# An antibody interface on UPF0102 protein I862_03975

An asparagine sat in a loop near the target's C-terminus, within reach of both antibody chains. That target was UPF0102 protein I862_03975 from Alphaproteobacteria, and the binder was an antibody Fv. Every structure and binding effect here was computed, not measured.

The target sequence: MLKSYQYGLRGEELGCEYLRSKGYKILSIRFKTAYGEIDIIACHEDTIIFTEVKARTKLKHYEVLSNKQIKRISQAANYYLAENSINDKDIRFDFILLEGNKVVSHIENAWEYAE

The starting heavy and light chains: VH: EVQLQQSGPELVKPGASVKMSCKASGYIFIDYEMHWVKQKPGQGLEWIGYINPFLGNAKYNEKFKGKATLTSDKSSSTAYMELSSLTSEDSAVYYCARGTSFAYWGQGTLVTVSA VL: DIVMTQSPATLSVTPGDRVSLSCRASQSVGKNLHWYRQKSHESPRLLIKYASTLESGIPSRFSGSGSGSDFTLSINSVEPEDVGVYYCQNYYKHRATFGSGTKLEIK

Folding the sequences together gives this model.
Amino acid sequence: MLKSYQYGLRGEELGCEYLRSKGYKILSIRFKTAYGEIDIIACHEDTIIFTEVKARTKLKHYEVLSNKQIKRISQAANYYLAENSINDKDIRFDFILLEGNKVVSHIENAWEYAE
Amino acid sequence: EVQLQQSGPELVKPGASVKMSCKASGYIFIDYEMHWVKQKPGQGLEWIGYINPFLGNAKYNEKFKGKATLTSDKSSSTAYMELSSLTSEDSAVYYCARGTSFAYWGQGTLVTVSA
Amino acid sequence: DIVMTQSPATLSVTPGDRVSLSCRASQSVGKNLHWYRQKSHESPRLLIKYASTLESGIPSRFSGSGSGSDFTLSINSVEPEDVGVYYCQNYYKHRATFGSGTKLEIK
Repeated sequence: MLKSYQYGLRGEELGCEYLRSKGYKILSIRFKTAYGEIDIIACHEDTIIFTEVKARTKLKHYEVLSNKQIKRISQAANYYLAENSINDKDIRFDFILLEGNKVVSHIENAWEYAE
Repeated sequence: EVQLQQSGPELVKPGASVKMSCKASGYIFIDYEMHWVKQKPGQGLEWIGYINPFLGNAKYNEKFKGKATLTSDKSSSTAYMELSSLTSEDSAVYYCARGTSFAYWGQGTLVTVSA
Repeated sequence: DIVMTQSPATLSVTPGDRVSLSCRASQSVGKNLHWYRQKSHESPRLLIKYASTLESGIPSRFSGSGSGSDFTLSINSVEPEDVGVYYCQNYYKHRATFGSGTKLEIK
């Protein structure tokens, strides 16, 4: 139990370190709402980037997020934008794949907002 | 070194279809959108749309819906564009470009539609 | 749809001149505006991304400014290799639009 929680934080920390190395500014980590959670929220070049971090255990496991998951993340993103009065910036949804202790892929604009 | 290698020129008849390719190398193919751009001789640049290789979904400029079909093959790191029901208005050079700021472009594929 | 208006359509200059190229968007795009140069018989080349960020490998005589709907590409001292057509382009809300271009010529 404690190991799983600490592993989860480590994955997000690796994602944040990676994004910072690419010049992103981290705005929030594990942003929770009644609708769902966003792993990392960042800013880069006037764009707000909502990022999910997943462990890649096998090559063929980089599967599509379900429509339900996409909708939940989209609702959480709306809540974040409203809570912070952000209405004049572009948004993007990114996906970070981890293998072991390394970021092996950063998929920019991995999915689109869904209602 | 990032490279986008496009297929060779095409001479086709009105009413036919043509499918061209854009093979990516030097980066992780699923990490970026692949965009397509049309340029008629002596004219400006016109955005056609993009394919998201991660999810396999595409977004189109409304003008090109029904004209262009964008696909990709992850295993070969190749994006494809098919143009259908060709007319003389489709004679152009077609570029692929890696998004979101188009830092890398293919060399272009010349399509000539002639009776 | 966002319309990108570039001016002037053609600009004839002498090497060493300072020049400015204008791009106007029909609605605000924030800083989501990029600049390209296309030389004859070549693919476009990214010069400036996000209105003002110089692309790696592009000479420092190029600079960009603006935000919202009015944008400028500046060339501090034009060189003969700068001949070509310059395009502004927005990429905003998953859609891209190019301007009509400005042709830069050497007198």

Numbering ran sequentially along each chain, so our asparagine was target N109. At the start, the heavy chain followed the target from S105 to E112, while the light chain reached across to E45, D46 and D90. We compared each mutant with the baseline, the best design up to that point.

## The acidic edge and N109

Adding light N to P at position 32 was predicted to tighten binding. The asparagine had grazed target T47 and D90, and the proline only brushed E45 and T47. Nearby, though, light K31 gained a salt bridge to target E45 and light Y50 met H44, while heavy I30 reached Y62. Perhaps proline's rigid backbone helped position the loop. This mutant became the baseline.

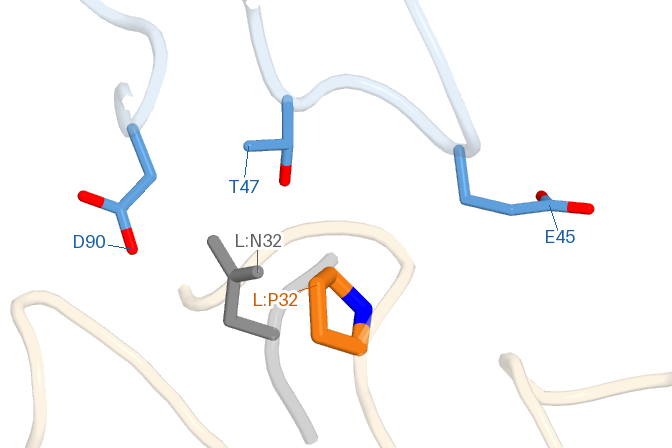
Light N to P at position 32 near target E45, T47 and D90, with the old side chain gray, the new one orange and target residues blue. Throughout, dashed lines are the polar contacts of just the one model drawn; the discussion ignores those that don't recur across predictions.

With heavy E to L at position 33 in place, modelled binding was weaker than for the baseline. Leucine still touched target N109 but could not supply glutamate's hydrogen bond, and the contacts gained alongside the proline disappeared too. The target's amide seemed to prefer a polar partner, and the glutamate stayed.

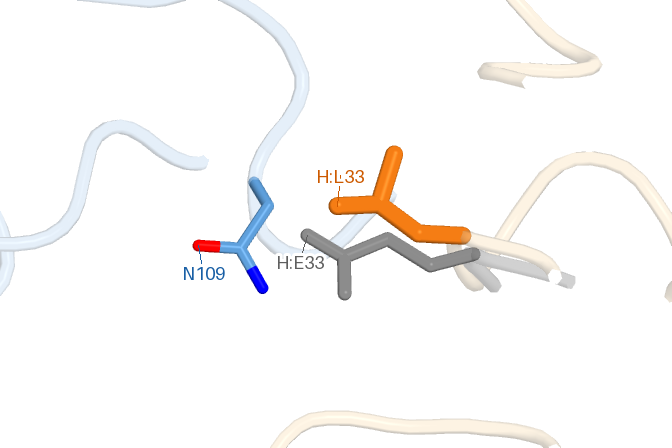
Heavy E to L at position 33, beside target N109.

Next came light K to I at position 31 together with light Y to R at position 50: predicted binding went down sharply. The lysine had paired with target E45 and touched D46, while the tyrosine had rested against H44 and E45. This mutant had no reliable placement on the target. Losing the salt bridge may have mattered, but we could not separate the replacements.

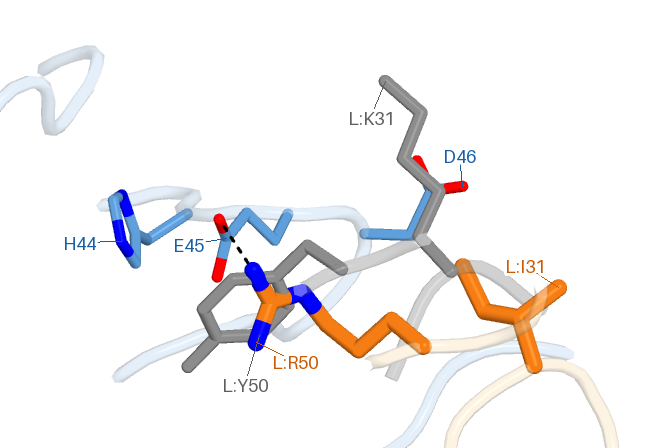
Light K to I at position 31 and Y to R at position 50, with target H44, E45 and D46.

## The heavy-chain loops

Following heavy D to R at position 31 and heavy K to R at position 59, the complex showed badly impaired binding in the prediction. The aspartate had hydrogen-bonded to target S105, lain against H106 and bonded backbone to backbone with E108. The lysine had formed a salt bridge with target E112. No dependable arrangement emerged. Reversing the charge and adding bulk at 31 was the harsher chemistry, though either replacement could have contributed.

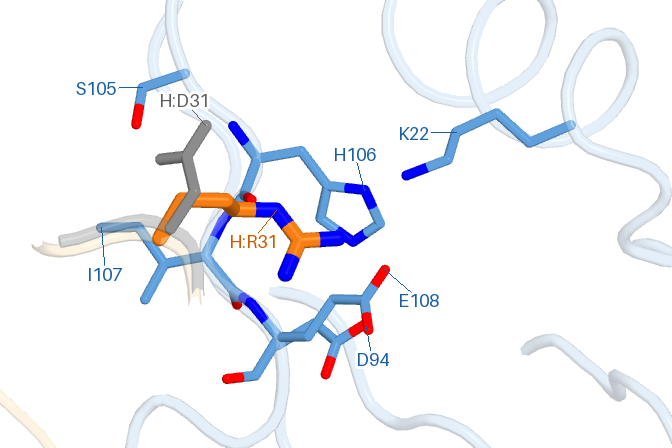
Heavy D to R at position 31, laid onto the earlier design's pose, near target S105, H106, I107 and E108.

Adding heavy F to D at position 54 and heavy L to Q at position 55 was expected to make binding far weaker. The phenylalanine had nestled against target F95, I107 and A110, and the leucine against W111. The mutant's position was left uncertain. Polar groups are costly to bury against a greasy surface, which plausibly explained the pair's result.

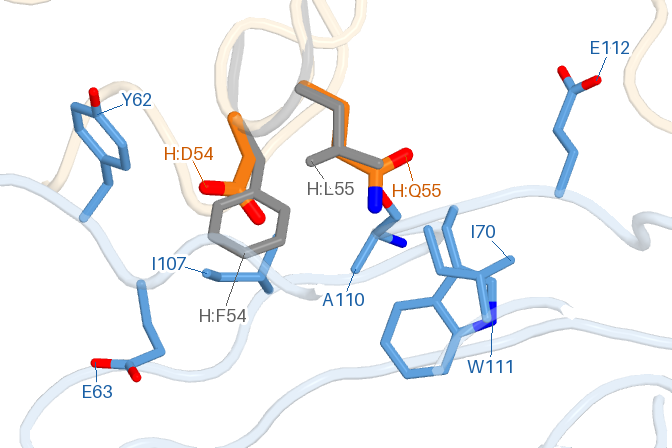
Heavy F to D at position 54 and L to Q at position 55, laid onto the earlier design's pose, near target I107, A110 and W111.

With heavy I to Y at position 30 and heavy K to N at position 59, computed binding fell far below the baseline. The isoleucine had touched target Y62 and I107. Tyrosine may have been too bulky there, and asparagine could not keep the lysine's salt bridge to target E112. Without a trustworthy structure, both remained guesses.

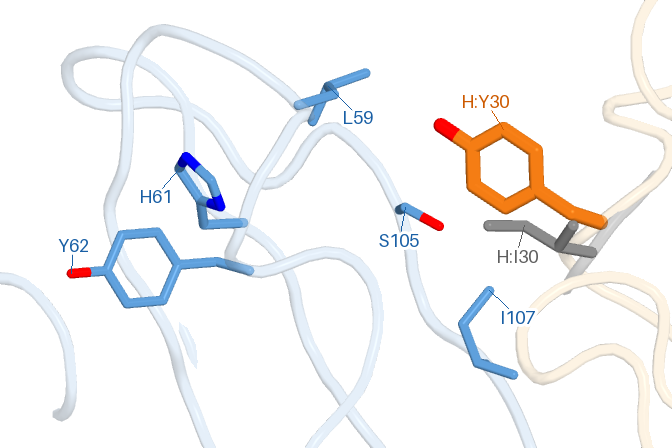
Heavy I to Y at position 30, near target Y62, S105 and I107.

Then heavy D to N at position 31, paired with light H to R at position 94: predicted binding dropped steeply. The first replacement kept the shape but removed the charge beside target S105 and H106. The second put a long cation where histidine had hydrogen-bonded to target N109. The antibody could not be placed convincingly, and neither replacement could be singled out.

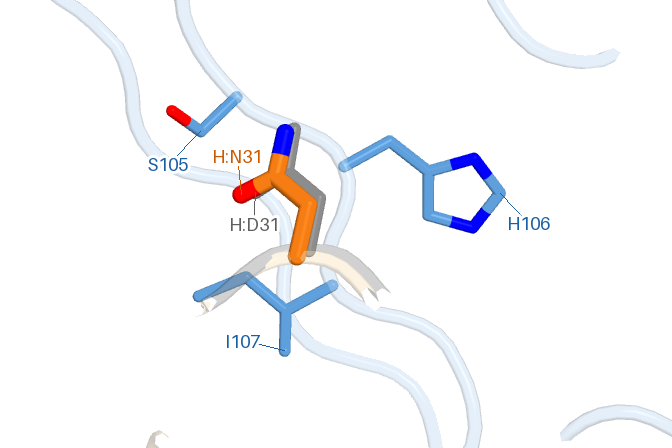
Heavy D to N at position 31, beside target S105, H106 and I107.

## Between N109 and D90

Following light Y to F at position 91, the modelled complex showed impaired binding. The tyrosine had hydrogen-bonded to target N109, whereas phenylalanine, lacking the hydroxyl, merely skimmed N109 and D90. Heavy Y50 picked up a bond to N109, but heavy Y32 lost touch with target E108. The hydroxyl appeared useful, and we kept the tyrosine.

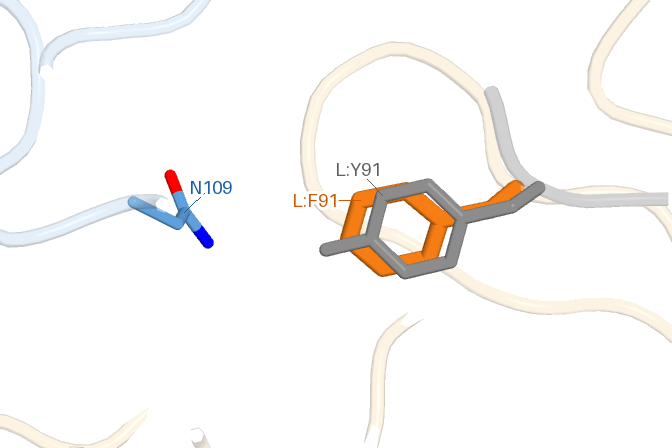
Light Y to F at position 91, beside target N109.

Adding heavy T to N at position 100 and light P to K at position 32 was predicted to strengthen binding. The threonine had made no lasting contact, and the asparagine just grazed target E108. Where proline had brushed the surface, lysine hydrogen-bonded to target T47 and formed a salt bridge with D90.

Light H94 now engaged target I91 and R92, and heavy Y50 bonded to N109, although light K31 lost its contacts with E45 and D46 and heavy I30 left Y62. The charge pairing looked the likelier contributor, but it was not tested alone. Both replacements entered the baseline.

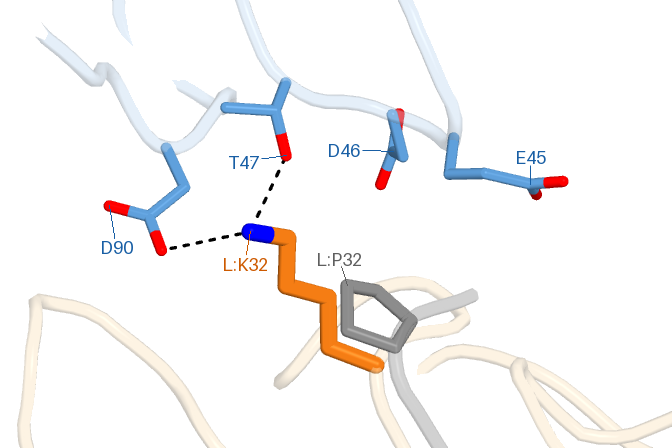
Light P to K at position 32, with target E45, D46, T47 and D90.

## The H106 strand and the light-chain rim

With heavy D to I at position 31, expected binding was much weaker than for the baseline. Aspartate had hydrogen-bonded to target S105 and the backbone of H106, which isoleucine's side chain could not do. No credible complex emerged, and because this replacement came alone, it showed how sensitive the position was.

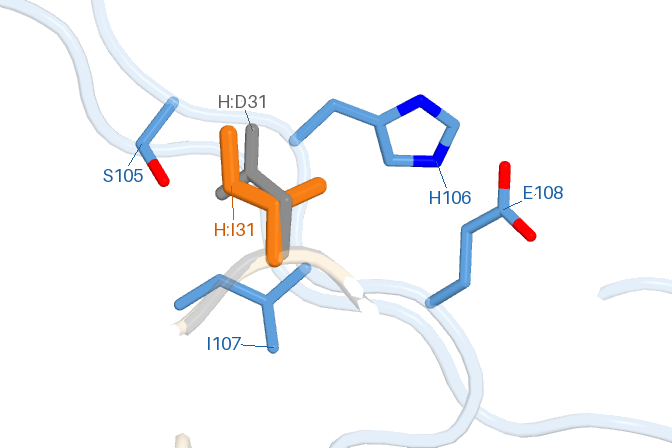
Heavy D to I at position 31, laid onto the earlier design's pose, near target S105, H106, I107 and E108.

For light H to N at position 94, predicted binding stayed about level. Histidine had bonded to the backbone of target I91 and leaned on R92. Asparagine bonded to target N109 instead, and light K31 gained a backbone hydrogen bond with target D46. The exchange seemed roughly even, and the baseline stood.

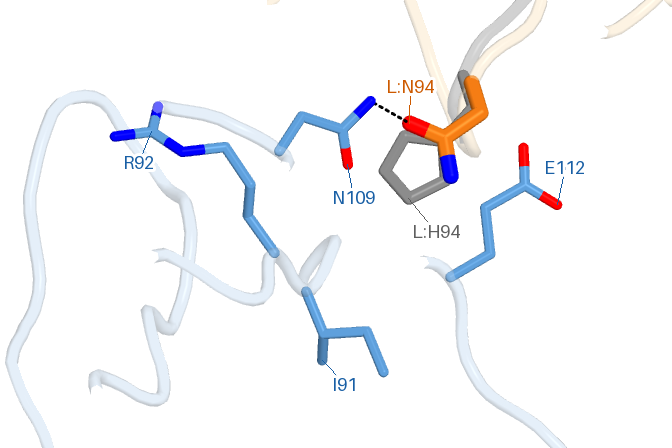
Light H to N at position 94, among target I91, R92, N109 and E112.

Following light Y to H at position 50, the complex showed essentially unchanged binding in the calculation. Histidine kept the ring contact with target E45 and added a hydrogen bond, and the light K31 bond to target D46 appeared again. These contacts did not explain the lack of gain. The tyrosine remained.

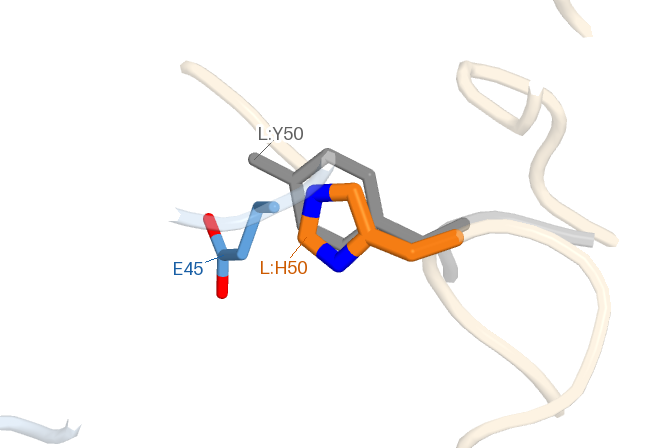
Light Y to H at position 50, beside target E45.

Adding heavy D to E at position 31 was predicted to weaken binding. Glutamate kept the bonds to target S105 and E108 and still touched H106, but lost the bond to the H106 backbone. A new hydrogen bond from light Y50 to target E45 did not make up the difference. The extra methylene probably spoiled the fit, so length appeared to matter as well as polarity. Aspartate stayed.

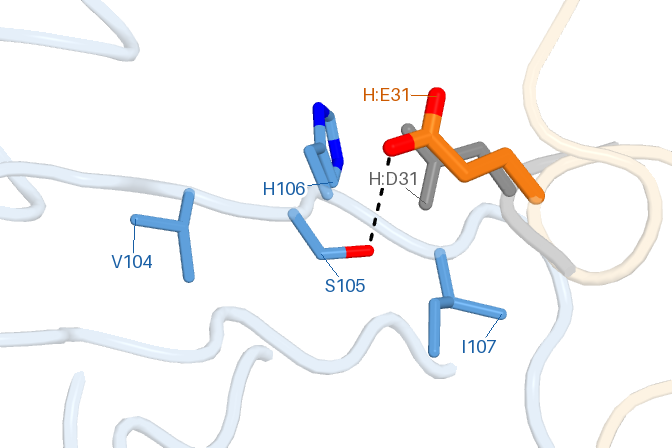
Heavy D to E at position 31, along target V104, S105, H106 and I107.

## The loops around N109 and D90

With heavy N to L at position 52, modelled binding was far weaker than for the baseline. Asparagine had hydrogen-bonded to the backbone of target E108 and N109. Leucine, similar in size, simply rested against N109, and light H94 lost contact with target R92. Covering backbone groups without bonding to them was probably costly.

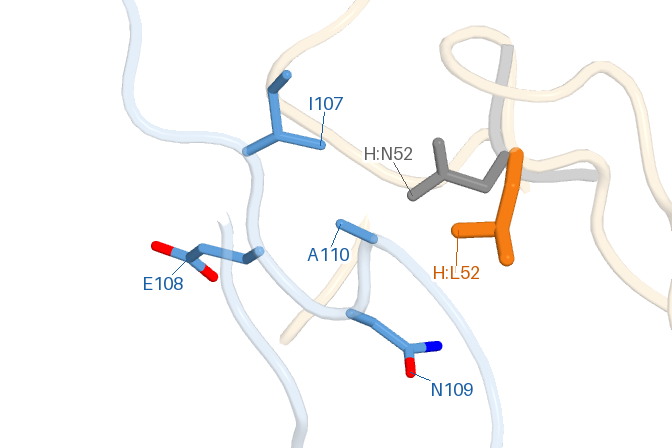
Heavy N to L at position 52, near target I107, E108, N109 and A110.

As for light K to N at position 93, computed binding stayed put. Both residues made a backbone hydrogen bond with target D90, which may be why the side chain mattered little. Light H94 let go of target I91 and R92 at no evident cost. The baseline did not change.

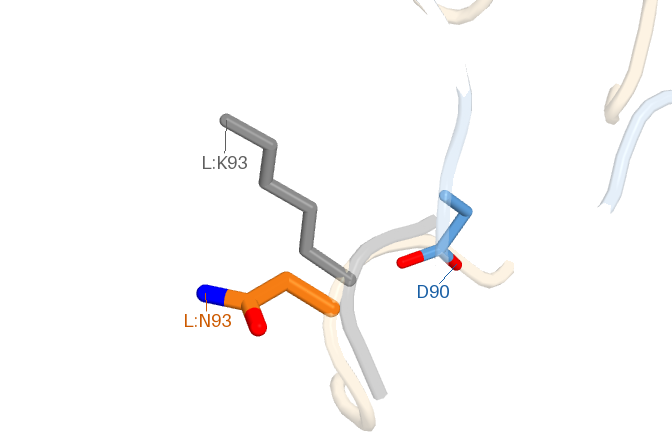
Light K to N at position 93, beside target D90.

Following light K to N at position 32 and light H to G at position 94, the complex showed severely impaired predicted binding. Asparagine removed the charge that had paired with target D90, and glycine removed the side chain that had reached I91 and R92. Where the antibody sat was now unclear. The starting design had managed with asparagine at 32, so glycine's flexibility or the combination may have been responsible.

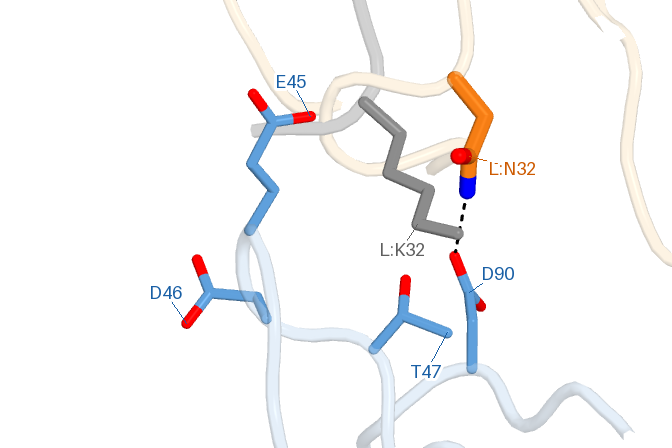
Light K to N at position 32, with target E45, D46, T47 and D90.

Adding light G to L at position 30 was expected to tighten binding. Glycine had scarcely reached target D46, whereas leucine lay against D46, D88 and K89, and light K31 gained a backbone hydrogen bond with D46. Even charged residues have carbon-rich stems, and leucine probably covered some of that surface. This mutant became the baseline.

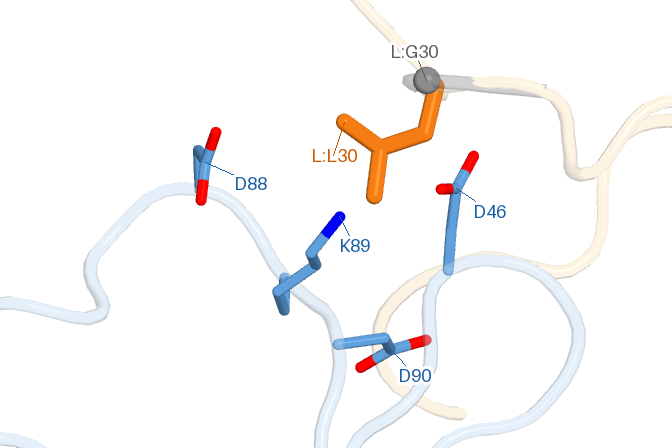
Light G to L at position 30, among target D46, D88, K89 and D90.

## What the target wanted

The best design overall carried heavy T to N at position 100, light G to L at position 30 and light N to K at position 32, the last by way of proline. Its predicted binding was far better than the start's, with a confidently modelled interface.

Its sequences: VH: EVQLQQSGPELVKPGASVKMSCKASGYIFIDYEMHWVKQKPGQGLEWIGYINPFLGNAKYNEKFKGKATLTSDKSSSTAYMELSSLTSEDSAVYYCARGNSFAYWGQGTLVTVSA VL: DIVMTQSPATLSVTPGDRVSLSCRASQSVLKKLHWYRQKSHESPRLLIKYASTLESGIPSRFSGSGSGSDFTLSINSVEPEDVGVYYCQNYYKHRATFGSGTKLEIK

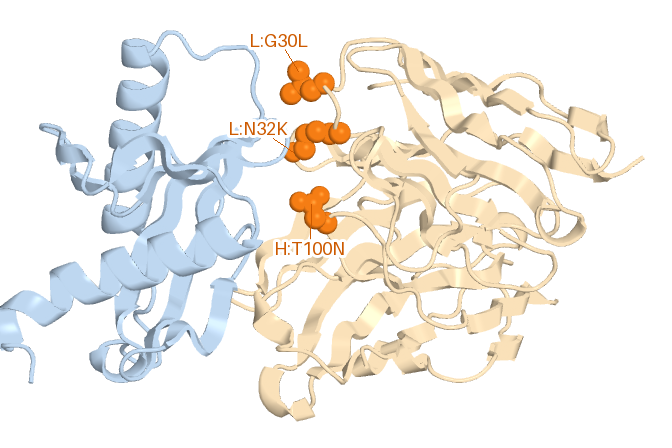
The whole final complex, with the target pale blue, the binder pale orange and side chains that differ from the start as orange spheres.

The predictions favored precise polar partners along target S105 to N109: a short aspartate at heavy 31, glutamate at heavy 33 and asparagine at heavy 52, supported by the hydroxyl of light Y91. Beside them, they favored hydrophobic cover, with heavy F54 over target F95, I107 and A110, though that position changed only alongside heavy 55.

On the light chain, they favored leucine at 30 against target D46, D88 and K89, and probably lysine at 32 for T47 and D90. Light 50 tolerated histidine, and light 93 and 94 each tolerated asparagine. The things to avoid were lengthening heavy 31, putting polar groups at heavy 54 and 55 together, and trading the heavy chain's hydrogen-bonding side chains for greasy ones.